A tryptophan on one of the target's helices stood out in the binding site, where it met a leucine and a phenylalanine of the starting binder. The target was a MalT-like TPR region domain-containing protein from Alternaria, possibly just one domain of it, and the binder was a 64-residue minibinder with two helices. All structures and binding changes described here were computed, not measured.

Target sequence: MAASYVTSALDALGFDVQDCCNELAFWALRADDYPDAYEAWNAAFWHRNTPPTVHDVEWCNALELIGLSLHIHNRSAEAETYLQEALAYKERTLPHGNKRVYESLVGIARALVAQSKYVDAEAYFRRALDGYRRLFPEENRELLQITNELAYSLACQGTSRTVREAEALARKTLKIREKILGRMQQETVESVWTLGFVVEKAGRRGDARHLYERVYREGGRLLGQEHVDVLDYRSDLERLGRENDEVVQCLLF

Starting binder: MRPRRSSTLRFELERVVEVAEELISLLRRRSASDGDGGRTRRLFFFVKYFLLRVTYNIYDRYFR

Backbone model:
Amino acid sequence: MAASYVTSALDALGFDVQDCCNELAFWALRADDYPDAYEAWNAAFWHRNTPPTVHDVEWCNALELIGLSLHIHNRSAEAETYLQEALAYKERTLPHGNKRVYESLVGIARALVAQSKYVDAEAYFRRALDGYRRLFPEENRELLQITNELAYSLACQGTSRTVREAEALARKTLKIREKILGRMQQETVESVWTLGFVVEKAGRRGDARHLYERVYREGGRLLGQEHVDVLDYRSDLERLGRENDEVVQCLLF
Amino acid sequence: MRPRRSSTLRFELERVVEVAEELISLLRRRSASDGDGGRTRRLFFFVKYFLLRVTYNIYDRYFR
Repeated sequence: MAASYVTSALDALGFDVQDCCNELAFWALRADDYPDAYEAWNAAFWHRNTPPTVHDVEWCNALELIGLSLHIHNRSAEAETYLQEALAYKERTLPHGNKRVYESLVGIARALVAQSKYVDAEAYFRRALDGYRRLFPEENRELLQITNELAYSLACQGTSRTVREAEALARKTLKIREKILGRMQQETVESVWTLGFVVEKAGRRGDARHLYERVYREGGRLLGQEHVDVLDYRSDLERLGRENDEVVQCLLF
Repeated sequence: MRPRRSSTLRFELERVVEVAEELISLLRRRSASDGDGGRTRRLFFFVKYFLLRVTYNIYDRYFR
């Protein structure tokens, strides 16, 4: 019903260039609500029970687009529903070992990380990473990113075993990124940060502080001191010092 | 927990753009072949609105 209304409005506006500029500003400022866009898409494109047709690939891409967009806007539980349906379609229709399947697995894993479901996310990351390793060399950009995100998820689980594996993965990713990209690249700085986080989880706070200092220094030079990421890096350094002091003081009393 | 959002967010935004470009490509081929121009135009419009909205929200959050 709400989707029918939006579909009718879209039909009235057509494909005109004016719609791109004015409608963006209007939707972003007035509605700023993904449920309306989602419901319009669902009703305009597919009825729930529409059988698979030549349009199924388009529907799969639309589901994934909706899911990825919901996740980016912090609606990761809703996003997961769409991404799982897109994955199911790809698994039915694509050859075994197709990259598009692994891309869906990564999207689901990221939505699970945002929900703090680190064990579930690990399973999806491992399936995707196994696929990427068969398709690409270890220096592949996406493979390195998946490895780094798996390391983060393992460190968040916090067991001796998962933290040990996370450190191995983060060090390998950092080494490769340093070699290929150099130190002054955002992806390399992310890998330094990830290693710092993992080492902190391992209880080696001195080593973690050194890594976070490197992140702040190199991130600050790369992005500028007022960049959102650099402010976050500074906060990580301050948090690490504050938590250490508080723990020591609590134990003395 | 959100110290890494800008870096991971770049990869996530690239995925959004890539999926949207694939959808646009498919819709263009369909428009040329099956004659359902009204439905195909609505799908183009939807994809353009998603892309612009994602871009605007990211720009507003991180670059304004």

Each step edited the binder's parent sequence, the best design up to that point, and was compared with it.

## Step 1: Position 50

Phe50 to Ile was predicted to stabilize the complex. On the binder's second helix, the phenylalanine had packed against target Ala37, Leu65 and Ile66, whereas isoleucine kept only Leu65. A compact side chain may have let the binder settle better, since its Arg4, Arg5 and Thr8 gained contacts far from the edit. Ile50 entered the parent sequence.

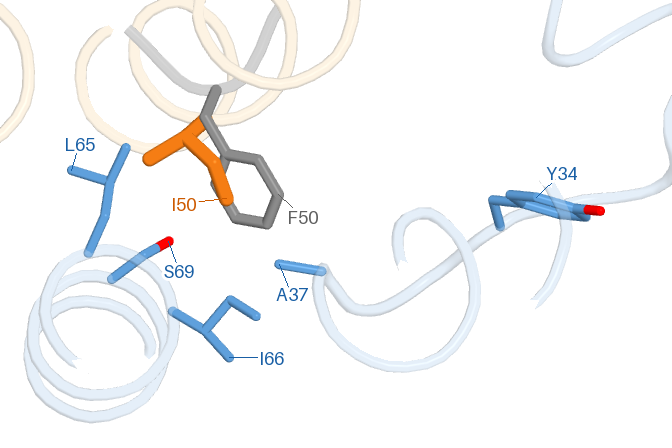
Phe50 to Ile near target Ala37, Leu65 and Ile66, with the old side chain in gray, the new one in orange and target residues in blue. The close-ups each come from a single predicted structure, whose polar contacts are dashed; the discussion ignores those that don't recur across predictions.

## Step 2: Position 3

Pro3 to Tyr left predicted affinity essentially unchanged. The proline, in the binder's opening loop, had no lasting contact, while tyrosine reached target Val113 and Tyr152. Binder Arg4 and Arg5 lost packing, which may have offset the gain, and the edit was not kept.

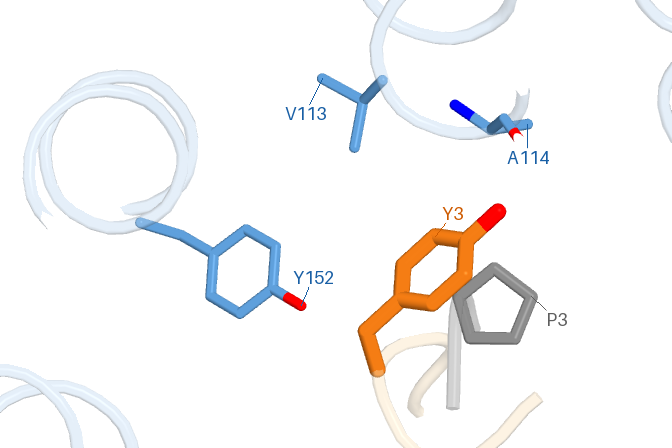
Pro3 to Tyr beside target Val113, Ala114 and Tyr152.

## Step 3: Positions 11 and 36

Predicted affinity fell with Phe11 to Leu and Asp36 to Gln. On the first helix, the phenylalanine ring had lain against target Arg141, Gln145 and Glu187, and leucine reached only Gln145. Binder loop position 36 had no stable contact in either form, so position 11 was the likelier cause. Both edits were dropped.

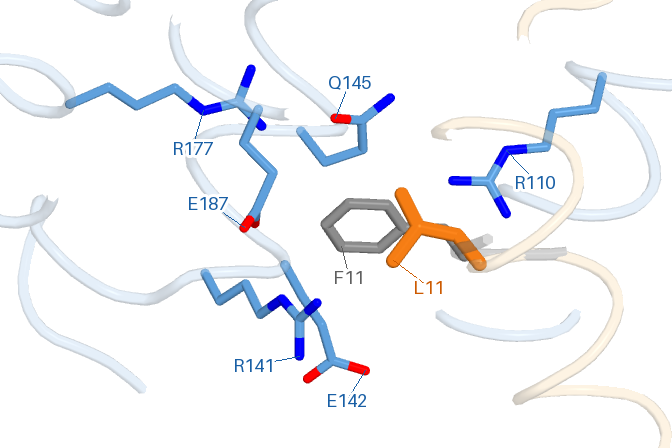
Phe11 to Leu among target Arg141, Gln145 and Glu187.

## Step 4: Positions 16 and 24

Val16 to Glu and Ile24 to Thr together had little effect on predicted affinity. Glutamate kept valine's contact with target Leu68 and added Leu65, presumably through the nonpolar part of its side chain. Threonine touched target Phe15, as isoleucine had. These polar replacements on the first helix were tolerated but not adopted.

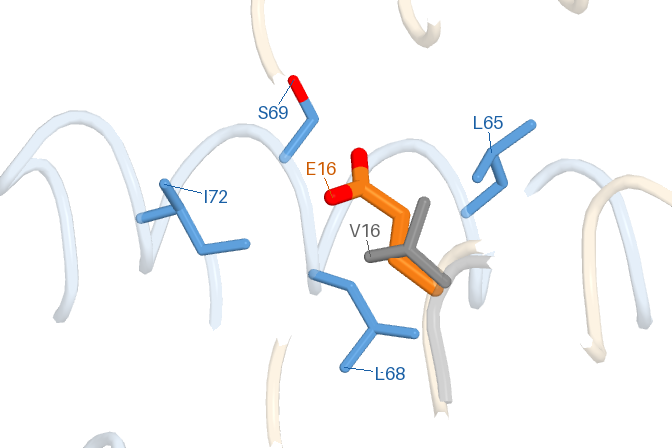
Val16 to Glu next to target Leu65 and Leu68.

## Step 5: Position 20

Ala20 to Phe was predicted to destabilize the complex. Alanine, midway along the first helix, had touched target Leu65, and the ring added Leu13 and Phe15. However, binder Ser7 and Thr8 lost their hydrogen bonds to target Glu190, suggesting that the extra bulk disturbed the fit further along the helix. Alanine stayed.

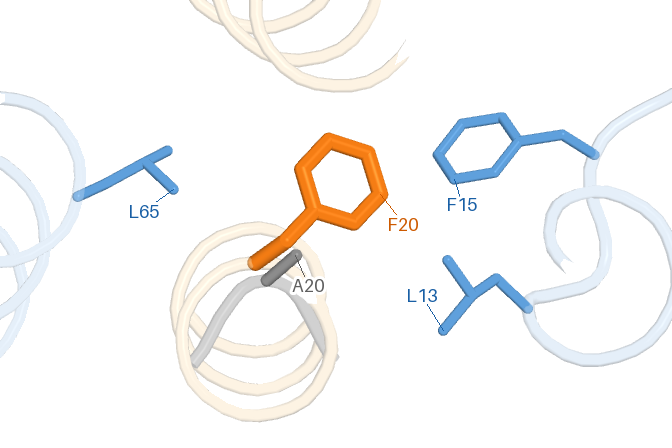
Ala20 to Phe with target Leu13, Phe15 and Leu65.

## Step 6: Position 52

With Leu52 to Val, predicted affinity held level. Leucine on the second helix had rested against target Cys20 and Leu24, and the shorter valine made no persistent contact. That packing apparently contributed little. The parent sequence was unchanged.

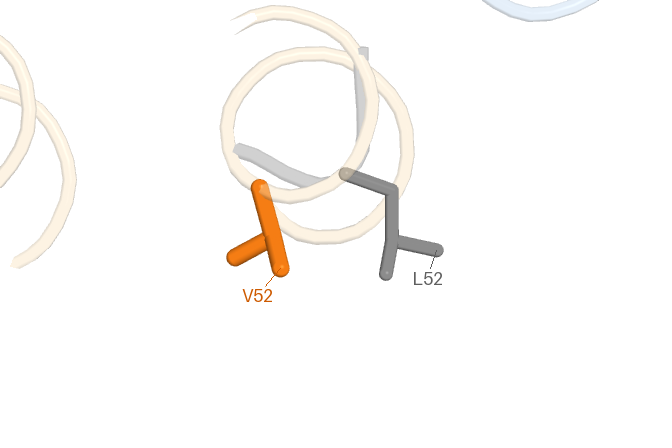
Leu52 to Val, with the old binder laid onto the new pose and no target residue near enough to be drawn.

## Step 7: Positions 28, 43 and 45

Arg28 to Glu, Leu43 to Met and Phe45 to Leu were predicted to leave the complex about as stable as before. Glutamate gave up arginine's hydrogen bond to the backbone of target Leu13. Methionine kept the contact with target Trp41 and added target Phe45. The binder's own Phe45 had only grazed target Glu23, while its replacement packed against target Leu24. Gains and losses may have cancelled, and none of the edits was kept.

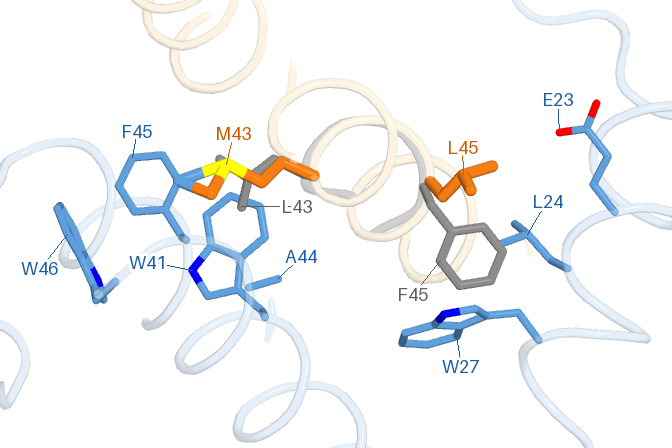
Leu43 to Met and Phe45 to Leu near target Glu23, Leu24, Trp41 and Phe45.

## Step 8: Positions 4 and 26

Predicted affinity barely moved after Arg4 to Lys and Leu26 to Asp. The loop arginine had hydrogen-bonded to target His71, Ile72 and Asn74, and lysine bonded only to His71. Aspartate largely lost leucine's packing against target Val57 and Glu58. The contacts did not explain why these losses cost so little. Neither edit was retained.

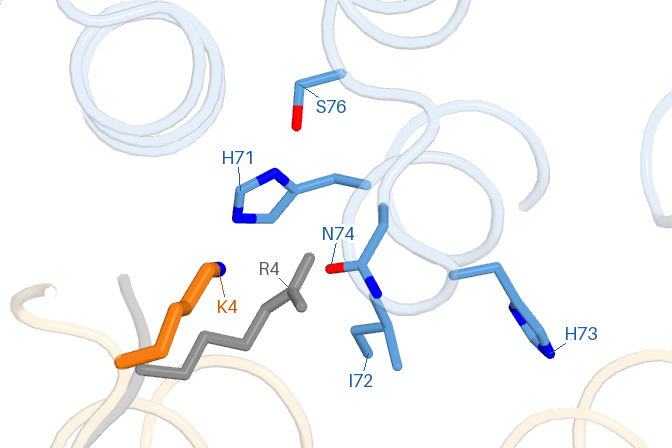
Arg4 to Lys beside target His71, Ile72 and Asn74.

## Step 9: Positions 12, 20 and 45

The combination of Glu12 to Gln, Ala20 to Glu and Phe45 to Ser decreased predicted affinity. Glutamine still lay against target Arg110, but lacked glutamate's complementary charge and its hydrogen bond to target His71. The new Glu20 scarcely touched target Leu65, an unfavorable neighbor for a charge, and serine lost the faint contact with target Glu23. The binder also shifted, so no single edit could be blamed. All were discarded.

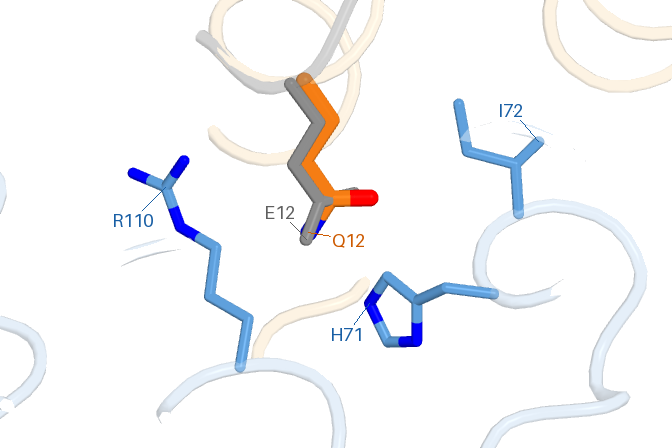
Glu12 to Gln near target His71, Ile72 and Arg110.

## Step 10: Positions 11, 47 and 62

Phe11 to Arg, Val47 to Ala and Tyr62 to Phe were together predicted to destabilize the complex. Arginine formed a hydrogen bond to target Gln145 and a salt bridge to Glu190, but lost the ring's packing on Arg141 and Glu187 and brought a positive charge close to Arg110. Position 47 only brushed target Leu65 either way, and Phe62 kept target Val228 while adding Ala2. Losing the ring at position 11 was again a plausible cause, and the edits were dropped.

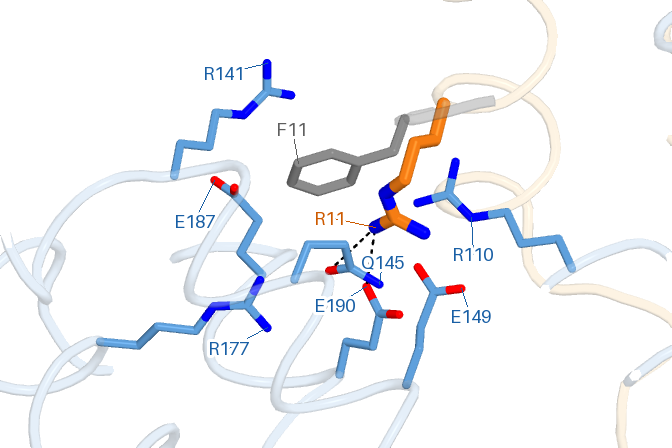
Phe11 to Arg amid target Arg110, Arg141, Gln145, Glu187 and Glu190.

## Step 11: Positions 27 and 43

Predicted affinity rose with Leu27 to Tyr and Leu43 to Lys. Leu27, late in the first helix, had hardly reached target Glu58, whereas tyrosine packed against both Glu58 and target Phe45. On the second helix, lysine traded leucine's contact with target Trp41 for packing on target Phe45 and a salt bridge to Glu58. A larger ring and a long, positive side chain seemed to suit this aromatic and acidic patch, though their contributions could not be separated. Both joined the parent sequence.

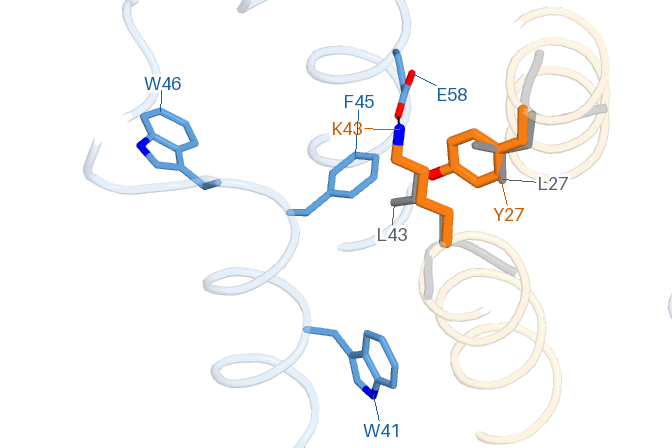
Leu27 to Tyr and Leu43 to Lys around target Trp41, Phe45 and Glu58.

## Step 12: Positions 15 and 57

Arg15 to Tyr with Asn57 to Tyr made no clear difference to predicted affinity. Tyr15 replaced arginine's salt bridges to target Glu64 and Glu103 with hydrogen bonds to Glu64 and Lys90, also removing a like-charge pairing with that lysine. Tyr57, on the second helix, kept asparagine's contact with target His73, added Ile72 and hydrogen-bonded to Asn74. One edit may have masked the other, and the pair was not adopted.

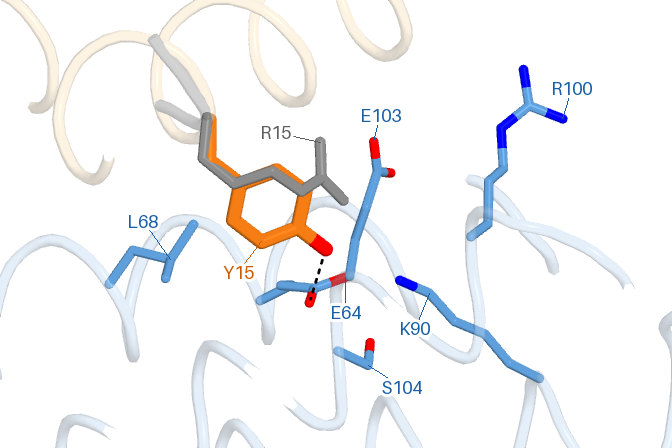
Arg15 to Tyr with target Glu64, Leu68, Lys90 and Glu103.

## Step 13: Position 54

Val54 to Ser lowered predicted affinity. Valine had packed from the second helix against target Ser69 and Ile72, while serine merely skimmed His73. The small polar side chain probably left a hydrophobic spot unfilled, so valine remained.

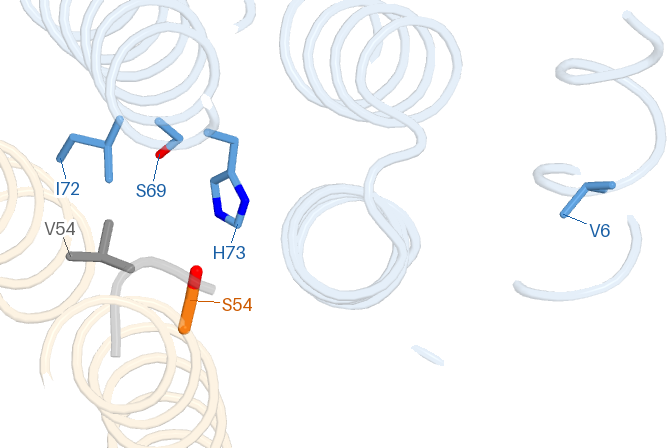
Val54 to Ser facing target Ser69, Ile72 and His73.

## Step 14: Position 11

Phe11 to Ile was predicted to destabilize the complex. Like leucine earlier, isoleucine kept target Gln145 but lost Arg141 and Glu187. Made alone, this edit gave the clearest sign that hydrophobicity was not enough here: a broad, flat ring seemed necessary to span these long polar side chains. Phenylalanine was retained.

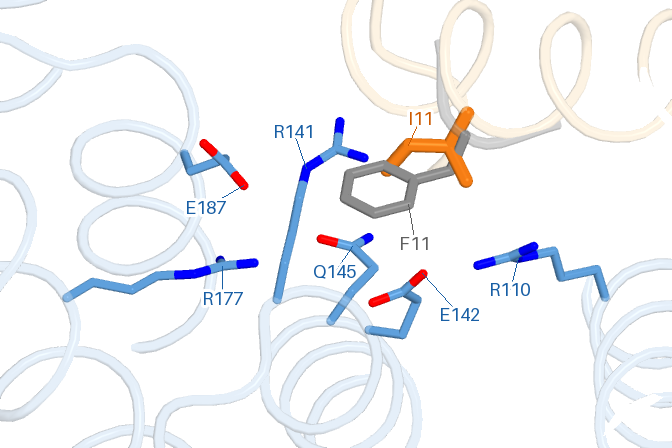
Phe11 to Ile near target Arg141, Gln145 and Glu187.

## Step 15: Positions 6, 27 and 52

After Ser6 to Asn, Tyr27 to His and Leu52 to Trp, predicted affinity decreased. Asparagine still hydrogen-bonded to target Asp229, but serine's backbone bond to it was gone. Histidine gained a hydrogen bond to target Glu58 and lost target Phase-adjacent ring packing on Phe45. Tryptophan held neither Cys20 nor Leu24 of the target. Valine had shed those contacts without penalty, so the cause more likely lay in tryptophan's bulk or the other edits. The binder moved on the target, and the set was rejected.

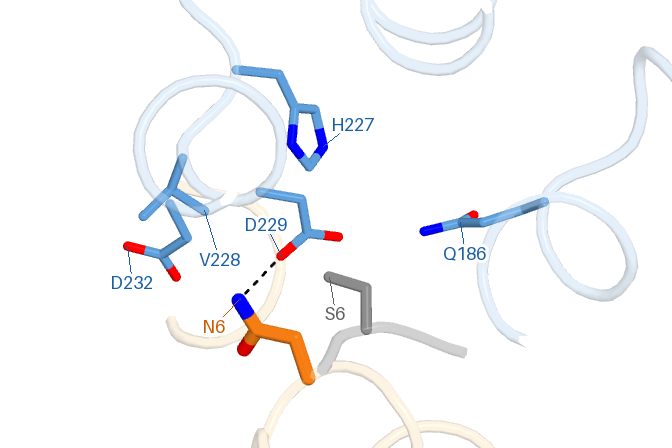
Ser6 to Asn beside target His227, Val228 and Asp229.

## Step 16: Positions 7, 37 and 57

Ser7 to Val, Gly37 to Pro and Asn57 to Tyr increased predicted affinity. Serine, near the start of the first helix, had touched only target Glu190, while valine also packed against Gln186 and Glu187. Position 37 stayed clear of the target, although proline may have stiffened the start of the second helix. Tyr57 again added target Ile72 and Asn74 to the His73 contact. No edit was tested alone, so credit belonged to the set, which passed into the parent sequence.

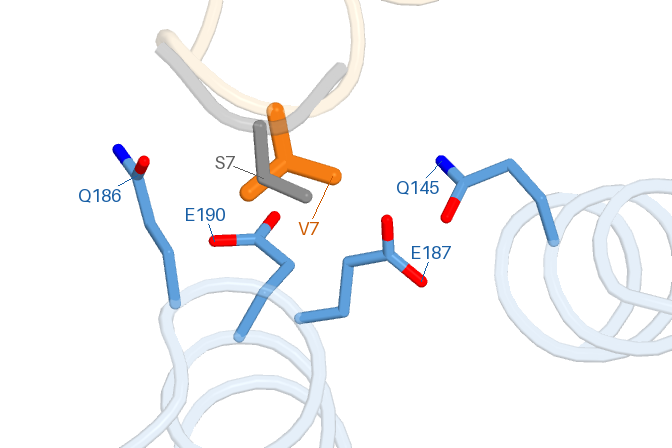
Ser7 to Val against target Gln186, Glu187 and Glu190.

## Step 17: Position 4

Arg4 to Lys, this time alone, left predicted affinity about where it was. Arginine had hydrogen-bonded to target Asn74 and the backbone of His71 and Ile72, all of which lysine only grazed. As in step 8, these loop contacts appeared dispensable. The edit was not kept.

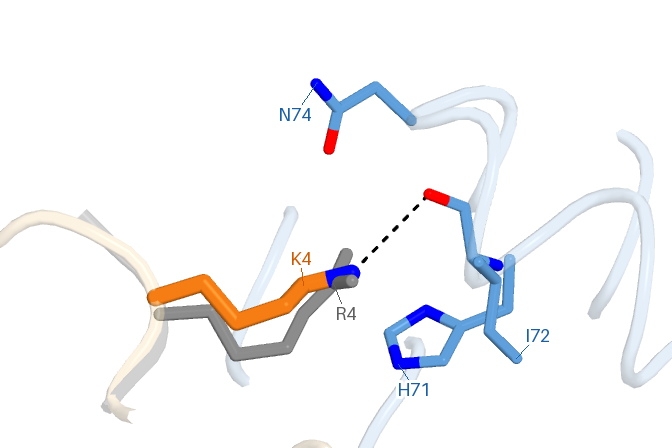
Arg4 to Lys near target His71, Ile72 and Asn74.

## The resulting design

The best design came from step 16 and carried Val7, Tyr27, Pro37, Lys43, Ile50 and Tyr57. Its predicted affinity was far above that of the starting binder, and its interface was modelled with confidence.

Final binder: MRPRRSVTLRFELERVVEVAEELISLYRRRSASDGDPGRTRRKFFFVKYILLRVTYYIYDRYFR

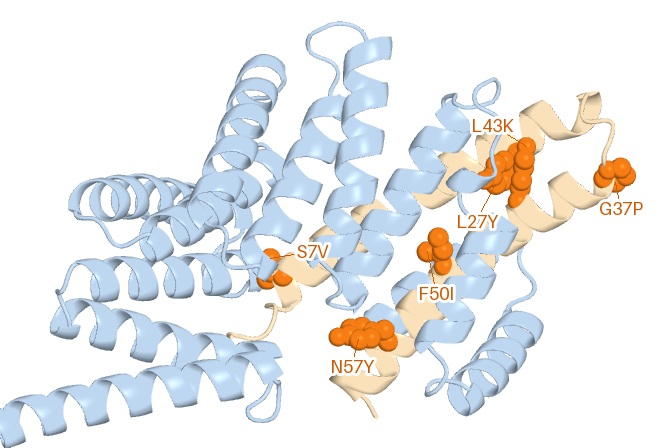
The whole final complex, with the target in pale blue, the binder in pale orange and side chains that differ from the start as orange spheres.

## What the target wanted

The predictions favored hydrophobic packing along the target helix bearing Leu65, Ile66, Leu68, Ser69 and Ile72. Single edits supported isoleucine over phenylalanine at binder position 50, valine over serine at 54, and a small alanine at 20. They also supported an aromatic ring at 11, lying across target Arg141, Gln145 and Glu187.

Edits made in groups favored Tyr27 with a positive Lys43 at target Glu58, and Val7 near target Glu187 together with Pro37 and a Tyr57 reaching target Ile72, His73 and Asn74. The final model also paired binder Arg5 with target Asp232 and Asp236, and binder Arg15 with target Glu64 and Glu103, though neither was tested alone.

The predictions argued against giving up the ring at binder position 11, adding bulk or possibly charge at 20, and putting a small polar residue at 54. Extra contacts at position 3 brought no predicted benefit, and losing those at 4 or 52 carried no clear cost.